The target is a restriction endonuclease from Streptococcus.

Target sequence: MDIGIRADGMTTSDFENFAIEIVKKKFKDNSLHGFKEGKDDGIDGIDDIASPSLVIQAKRWQVTKNHTTAVKLLKEEIDKIALTKEKDGWEADFNYVIITSMGLSPAGLKEIRDYADKIIPNAIPNDDYIIFSSTLTTLSQQKAYRDIFMNYGLLEKDITNVLKNGSIISVVGKTTVEIMEPF

Starting minibinder sequence: SPKENFILVLYFRVFAYQYEAEGIDDVLDEVERLVDQGVDPDEKELERVVRKNLKGEADKFLKDFREWLKEN

The two are predicted to dock like this:
């Protein structure tokens, strides 16, 4: 199941709120929050406006968006957060999470990582800080995250109807499917 | 200083990303190449890159950039 395709129907605001919930859970940062009336200058979530430890950028893009263009735009966002760091006087190191509904190639991921290492060193310490469509799909399969995906309409409940005569065998979830009652 | 040039280049690129002019991508590409050589360009070098690639639009770009800097 491709979460990137399902996210195509979300508003930008809904995706930003969804992204904040994912990152709060993944990084265990309950202080992370968004901006309701927001200035969208490269920050979609932050845990402390004066001295952040975590900053996020969320991009809901169509799965058909040009990959080269998407990588270019993400590098532009890295420049914007670097400038904000300088303007606001952030002295402590922060981590930067990029979360997007789109897919990223290994080459695109490396290009973004290398650029961040140059412009905001130490802010993206490993690939866990770049969350893209395949990452979201993997997270959607984990029990800890399923409620977030369901709350944003990105994950259907398993409504596999079973006919007691034979259709049971064709249903997903071997043991659970074979004994499930109709909803 | 090197830090001042680093910050200037950040301001410059952020401004240029939103600027519509023929040759702006060539400006951004050349600045990236200069940065990759290990020394961030100063104001004179950035002006040279703008004049080379934007030609007749260079003066307007530079005026607009300096005005934007005052606001940001």
């Amino acid at each position: 199941m491709d979460i990137g395709i399902r996210a195509d129907g979300m508003t930008t605001s809904d995706f930003e709120n969804f992204a904040i919930e994912i990152v709060k859970k993944k990084f265990k940062d309950n202080s992370l929050h968004g901006f309701k009336e927001g200035k969208d200058d490269g920050i979609d979530g932050i845990d402390d406006i004066a001295s952040p430890s975590l900053v996020i950028q969320a991009k809901r893009w169509q799965v058909t968006k040009n990959h080269t263009t998407a990588v270019k735009l993400l590098k532009e966002e890295i420049d914007k957060i670097a400038l904000t760091k300088e303007k606001d006087g952030w002295e402590a190191d922060f981590n930067y999470v990029i979360i997007t509904s789109m897919g990223l190639s290994p080459a695109g991921l490396k290009e973004i990582r290398d650029y961040a290492d140059k412009i905001i060193p130490n802010a993206i310490p490993n690939d866990d800080y770049i969350i893209f469509s395949s990452t979201l799909t993997t997270l959607s399969q984990q029990k800890a995250y399923r409620d977030i995906f369901m709350n944003y309409g990105l994950l259907e409940k398993d409504i596999t109807n079973v006919l007691k005569n034979g259709s049971i065998i064709s249903v997903v979830g071997k043991t659970t499917v074979e004994i499930m009652e109709p909803f | 200083s090197p830090k001042e040039n680093f910050i200037l280049v950040l301001y410059f690129r952020v401004f240029a990303y939103q600027y519509e002019a023929e040759g702006i991508d060539d400006v951004l590409d050349e600045v990236e190449r200069l940065v990759d050589q290990g020394v961030d360009p100063d104001e004179k070098e950035l002006e040279r890159v703008v004049r080379k690639n934007l030609k007749g639009e260079a003066d307007k770009f530079l005026k607009d950039f300096r005005e934007w800097l005052k606001e940001n």

Nothing here was measured; all structures and effects on binding are computational predictions.

Round 1 introduces Y11M and Y17H into the binder's first helix, where Y11 rests against target L83 and K87, and Y17 lies on target E76 and D79, hydrogen-bonding to the latter. The variant is predicted to bind far more weakly. M11 retains only L83, while H17 keeps E76 and the hydrogen bond but no longer packs against D79. Binder K3 gains a salt bridge to target E86 and binder R13 settles against D79, apparently too little to replace the tyrosines. The starting design remains the template, the best design so far, on which each round builds.

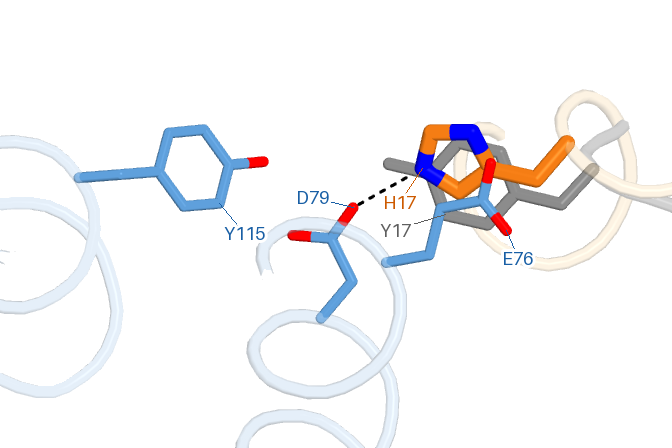
Y17H beside target E76, D79 and Y115, with the old side chain gray, the new one orange and target residues blue. Here and below, any dashes link polar atoms that lie close in one sampled model; the text counts only contacts that most of the models share.

Round 2 pairs F6Y with V14I. Binder F6 contacts target I119, and V14 sits against target D79, K80 and L83. The modelled interface deteriorates sharply, and the binder cannot be placed reliably. An added hydroxyl beside nonpolar I119 or extra bulk at position 14 could be responsible; this round cannot separate them.

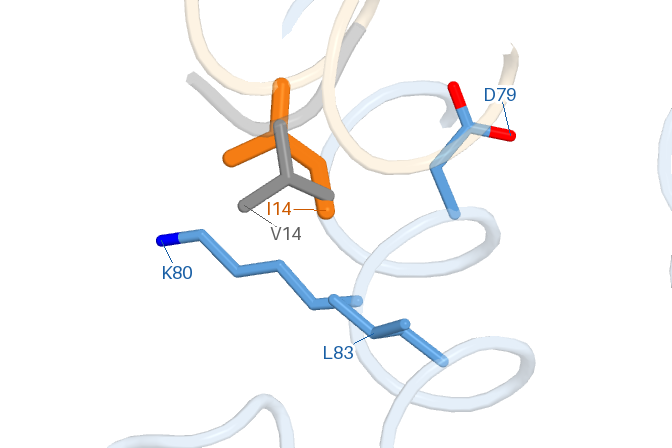
V14I with target D79, K80 and L83.

In round 3, L10F and Y11W replace a leucine nestled among target D79, A82 and L83 and the tyrosine on target L83 and K87. These mutations are expected to reduce affinity greatly. No dependable binding mode emerges, possibly because the larger rings crowd the target helix.

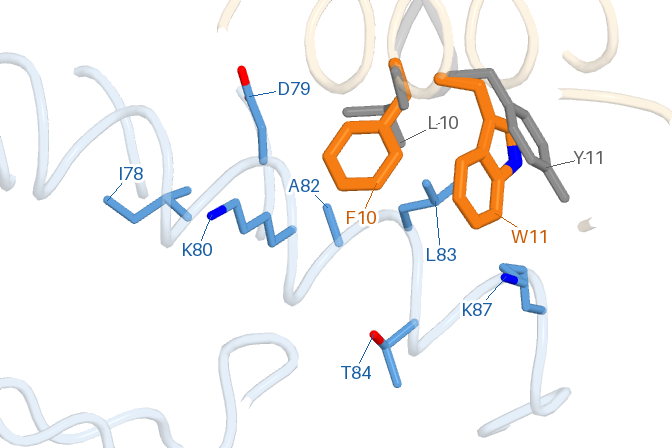
L10F and Y11W overlaid on the template's pose, near target D79, A82, L83 and K87.

Round 4 combines Y11M, at the contact with target L83 and K87, with D25N in the second helix, where D25 only grazes target K72. The variant is predicted to bind worse. M11 again reaches just L83, and N25 stays peripheral. Altered packing at position 11 seems the likelier cause, though removing a negative charge near K72 may contribute.

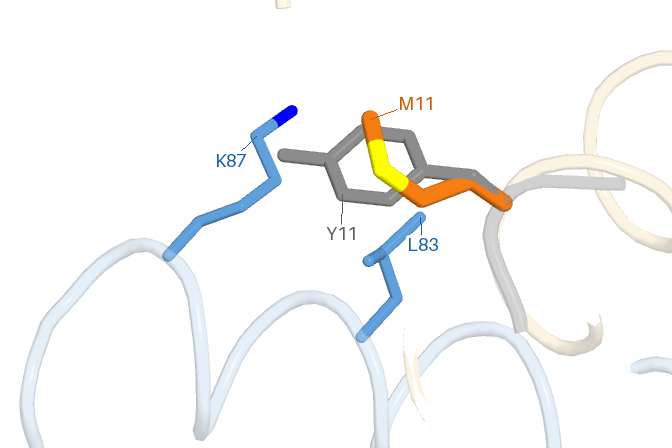
Y11M with target L83 and K87.

Round 5 makes I7L and Q18I; binder I7 leans on target E86, and Q18 brushes target K80. The pair is computed to be unfavorable. L7 still meets E86, whereas I18 has no persistent partner. These small differences in contact do not explain the result.

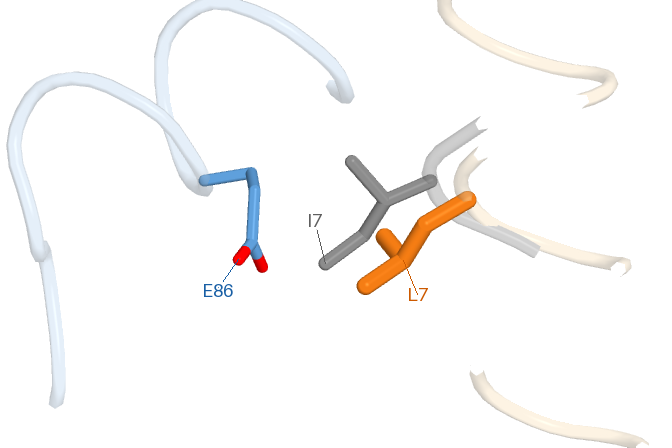
I7L next to target E86.

Round 6 tests R13H and Y17H. Binder R13 forms a salt bridge with target D79 and a hydrogen bond with target Y115, while Y17 also bonds to D79. Predicted binding is much worse, with no trustworthy placement of the binder. Histidine, shorter and mostly neutral, probably cannot reproduce arginine's pairing with the carboxylate.

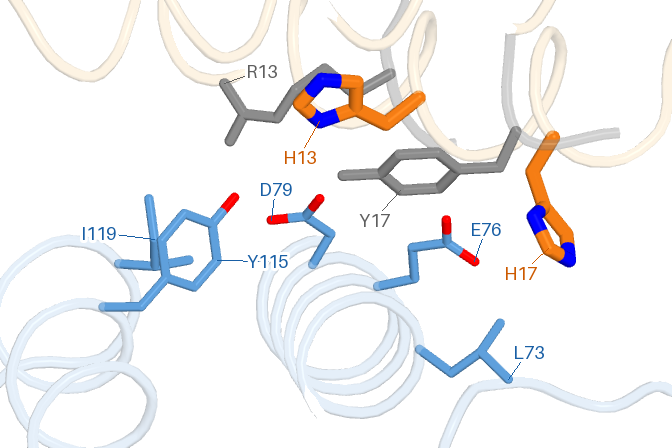
R13H and Y17H near target E76, D79 and Y115.

In round 7, I7V shortens the residue on target E86, and R13L replaces the partner of target D79 and Y115. The variant is expected to bind far more weakly, and its orientation is uncertain. Leucine offers neither charge nor side-chain hydrogen bonds, a plausible cause, although I7V may share the blame.

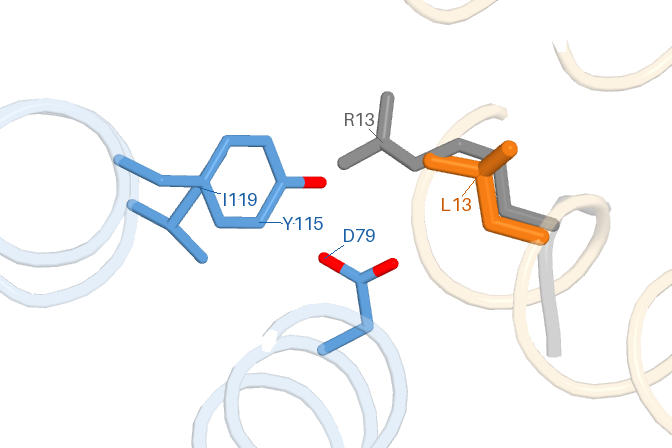
R13L with target D79, Y115 and I119.

Round 8 brings Y17M, at the tyrosine on target E76 and D79, and E32R, at a glutamate salt-bridged to target K75. The modelled interface deteriorates severely. M17 touches target E76 and K80 without bonding to D79, and R32 scarcely reaches K75. Losing both polar links likely matters, and arginine is a poor electrostatic match for lysine.

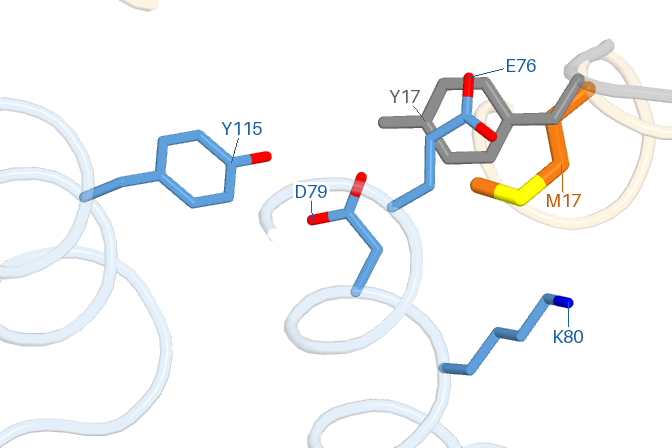
Y17M among target E76, D79, K80 and Y115.

Round 9 applies Y17Q to the same tyrosine and N72R to the binder's terminal residue, which skims target K87. This combination is computed to be highly unfavorable. Q17 preserves the contact with target E76 and the hydrogen bond to target D79, but R72 puts positive charge near K87. Binder F6 and Y11 also lose target I119 and K87, respectively. Repulsion may contribute and, as in round 1, the hydrogen bond seems insufficient without the tyrosine's packing.

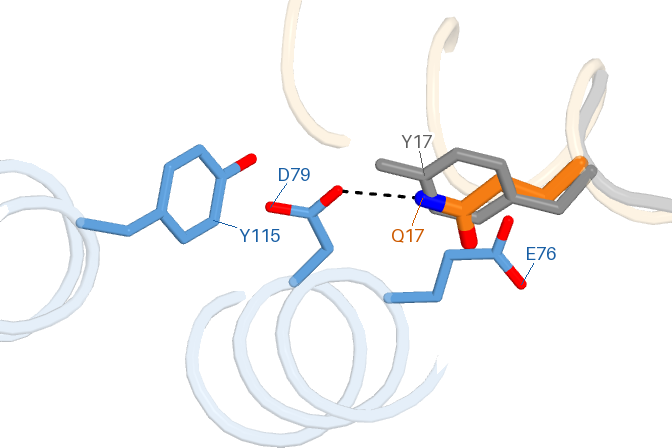
Y17Q with target E76, D79 and Y115.

The mutations in round 10 are I7T, facing target E86, and L10H, facing target D79, A82 and L83. A large reduction in affinity is expected, and no convincing complex forms in the model. Both increase polarity, which may spoil the close nonpolar packing along this helix.

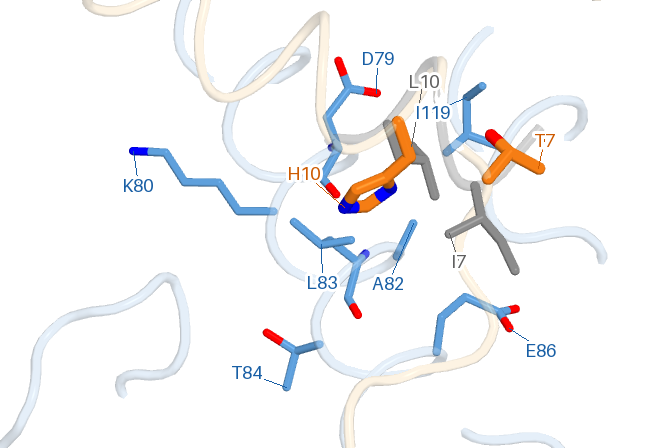
I7T and L10H overlaid on the template's pose, near target D79, A82, L83 and E86.

Round 11 joins Y11T to D36A. Binder Y11 covers target L83 and K87, and D36 makes a salt bridge with target K118. The variant is predicted to bind more weakly. T11 hardly reaches L83 and A36 makes no lasting contact, suggesting that both side chains are too short.

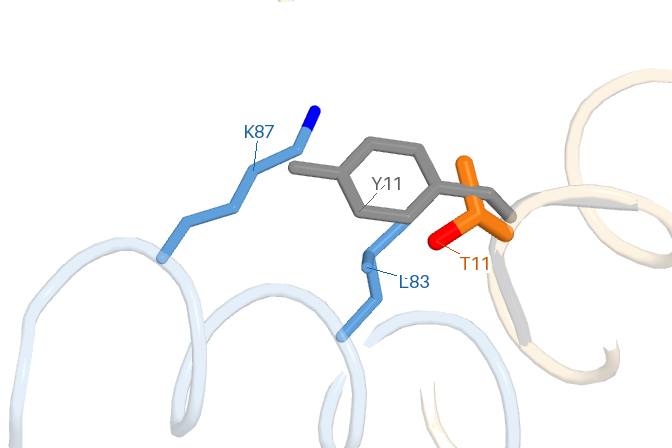
Y11T with target L83 and K87.

Round 12 revisits R13L, at the link to target D79 and Y115, alongside V35S, at a valine marginally touching target K118. Predicted binding is again far worse, without a well-defined pose. Two similar results with different accompanying mutations point toward the loss of arginine, though neither isolates it.

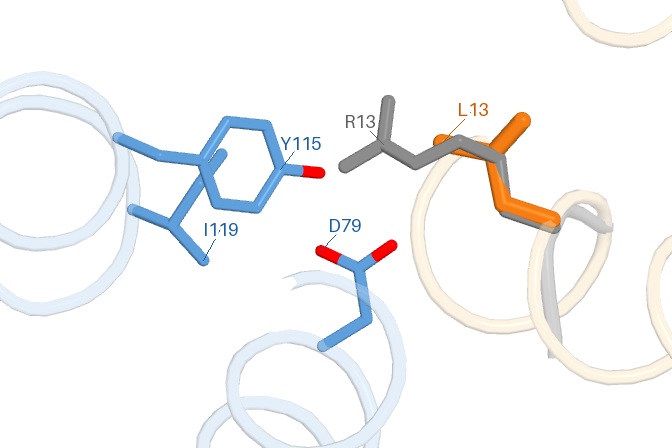
R13L overlaid on the template's pose, near target D79, Y115 and I119.

In round 13, V14K changes the valine against target D79, K80 and L83, and Y17T changes the tyrosine on target E76 and D79. The pair is computed to be strongly unfavorable, leaving the binding geometry unresolved. Lysine may be repelled by K80, and threonine is probably too short to reach D79.

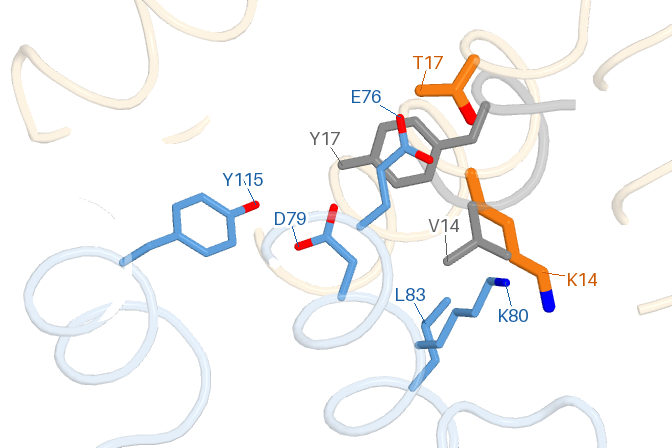
V14K and Y17T near target E76, D79, K80 and L83.

Round 14 places V35E and D36M in the second helix, where V35 grazes target K118 and D36 forms a salt bridge with it. The modelled interface improves. E35 packs against target K118 and I119, and M36 spreads over target D114, Y115 and K118. Binder E32 also gains contact with Y115, although it approaches the like-charged target E111. Broader packing by the longer side chains plausibly outweighs the lost salt bridge, but neither mutation can be credited alone. This variant becomes the template.

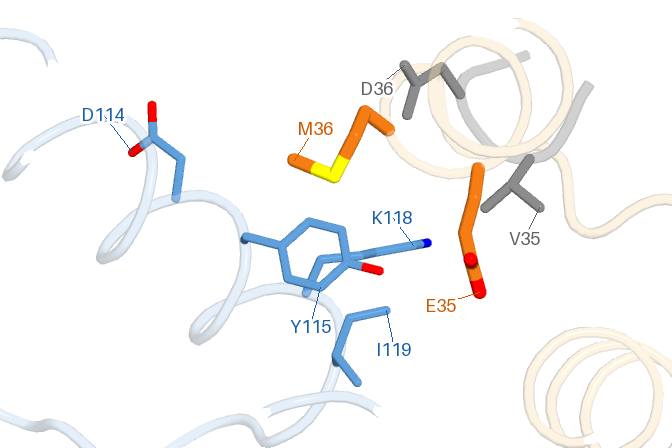
V35E and D36M with target D114, Y115, K118 and I119.

Round 15 adds Y11K and V14I. In the new template, Y11 contacts only target L83, while V14 meets target D79, K80 and L83. The variant is predicted to bind more tightly. Both new residues keep those partners; binder K3 gains a salt bridge to target E86, while binder E35 loses its packing on target K118 and I119. Isoleucine may fill its site more fully, and lysine's hydrocarbon stem may stand in for the ring on L83. The result casts suspicion on F6Y in round 2, although the background differs. Both mutations are carried into the template.

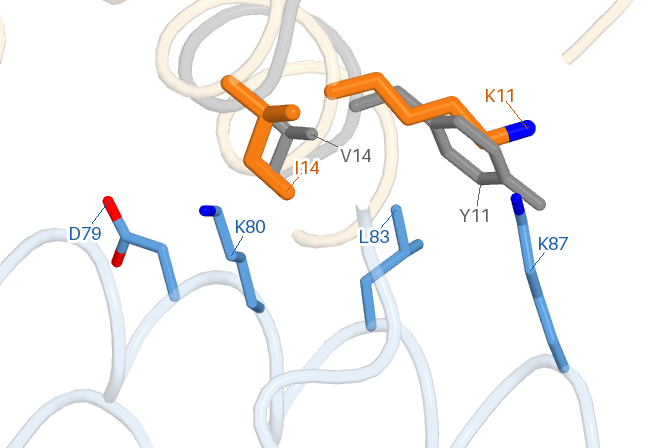
Y11K and V14I with target D79, K80, L83 and K87.

Round 16 tries L10W, at the leucine among target D79, A82 and L83, with K11F, at the lysine on L83. The mutations are expected to reduce affinity substantially, and no reliable pose is found. Together with round 3, this suggests that position 10 has little room for an aromatic ring.

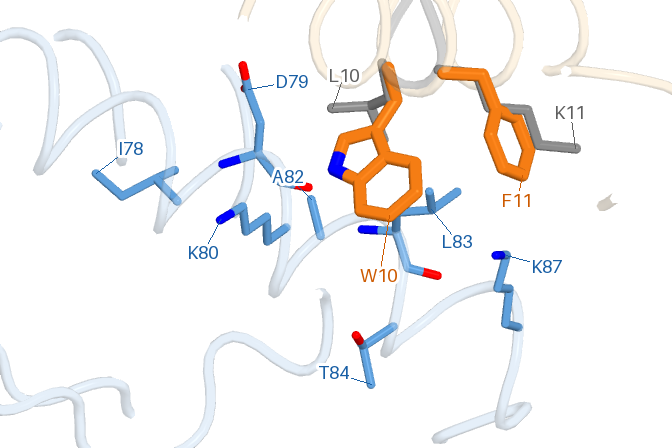
L10W and K11F overlaid on the template's pose, near target D79, A82, L83 and K87.

Round 17 makes R13N and Y17N at the two residues bonded to target D79. The variant is predicted to bind much worse. N13 only brushes target D79 and Y115, and N17 retains just target E76. Binder D29 gains a salt bridge with target K72, but binder E35 lies near the like-charged D79. Asparagine seems too short to sustain the original polar network.

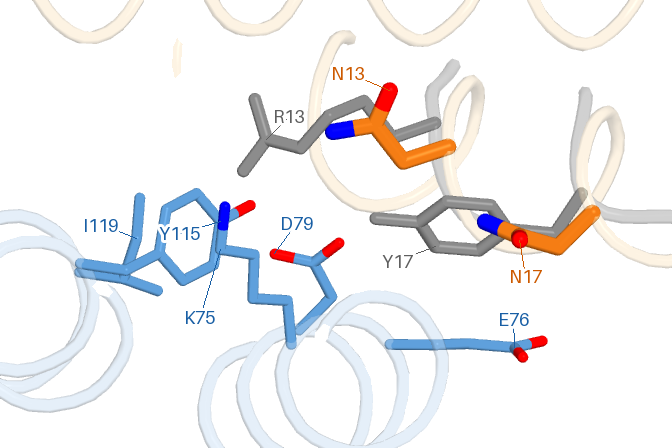
R13N and Y17N near target E76, D79 and Y115.

The best design overall comes from round 15. It carries Y11K, V14I, V35E and D36M, has a confidently modelled interface, and is predicted to bind better than the starting design.

Final sequence: SPKENFILVLKFRIFAYQYEAEGIDDVLDEVERLEMQGVDPDEKELERVVRKNLKGEADKFLKDFREWLKEN

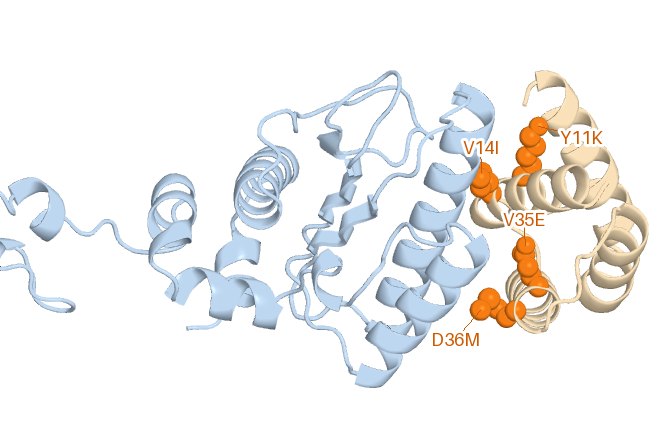
The final complex, with the target pale blue, the binder pale orange and side chains that differ from the start as orange spheres.

The predictions favor a binder whose first helix surrounds target D79 with long polar side chains: arginine at 13 for the salt bridge and the bond to target Y115, and tyrosine at 17 for both packing and hydrogen bonding. Around target L83, they favor aliphatic L10 and I14, the latter together with K11. The best design also keeps F6 on target I119, and K3 and I7 on target E86. On the second helix, the preferred arrangement has acidic E32 opposite target K75, M36 across target D114, Y115 and K118, and E35 linked to K118 by a backbone hydrogen bond.

Changes to avoid, according to the predictions, are shorter replacements at binder positions 13 and 17, aromatic or polar residues at 10, and positive charge at 32 or 72, near target lysines. Because every round changes two residues, these preferences for single positions remain inferences.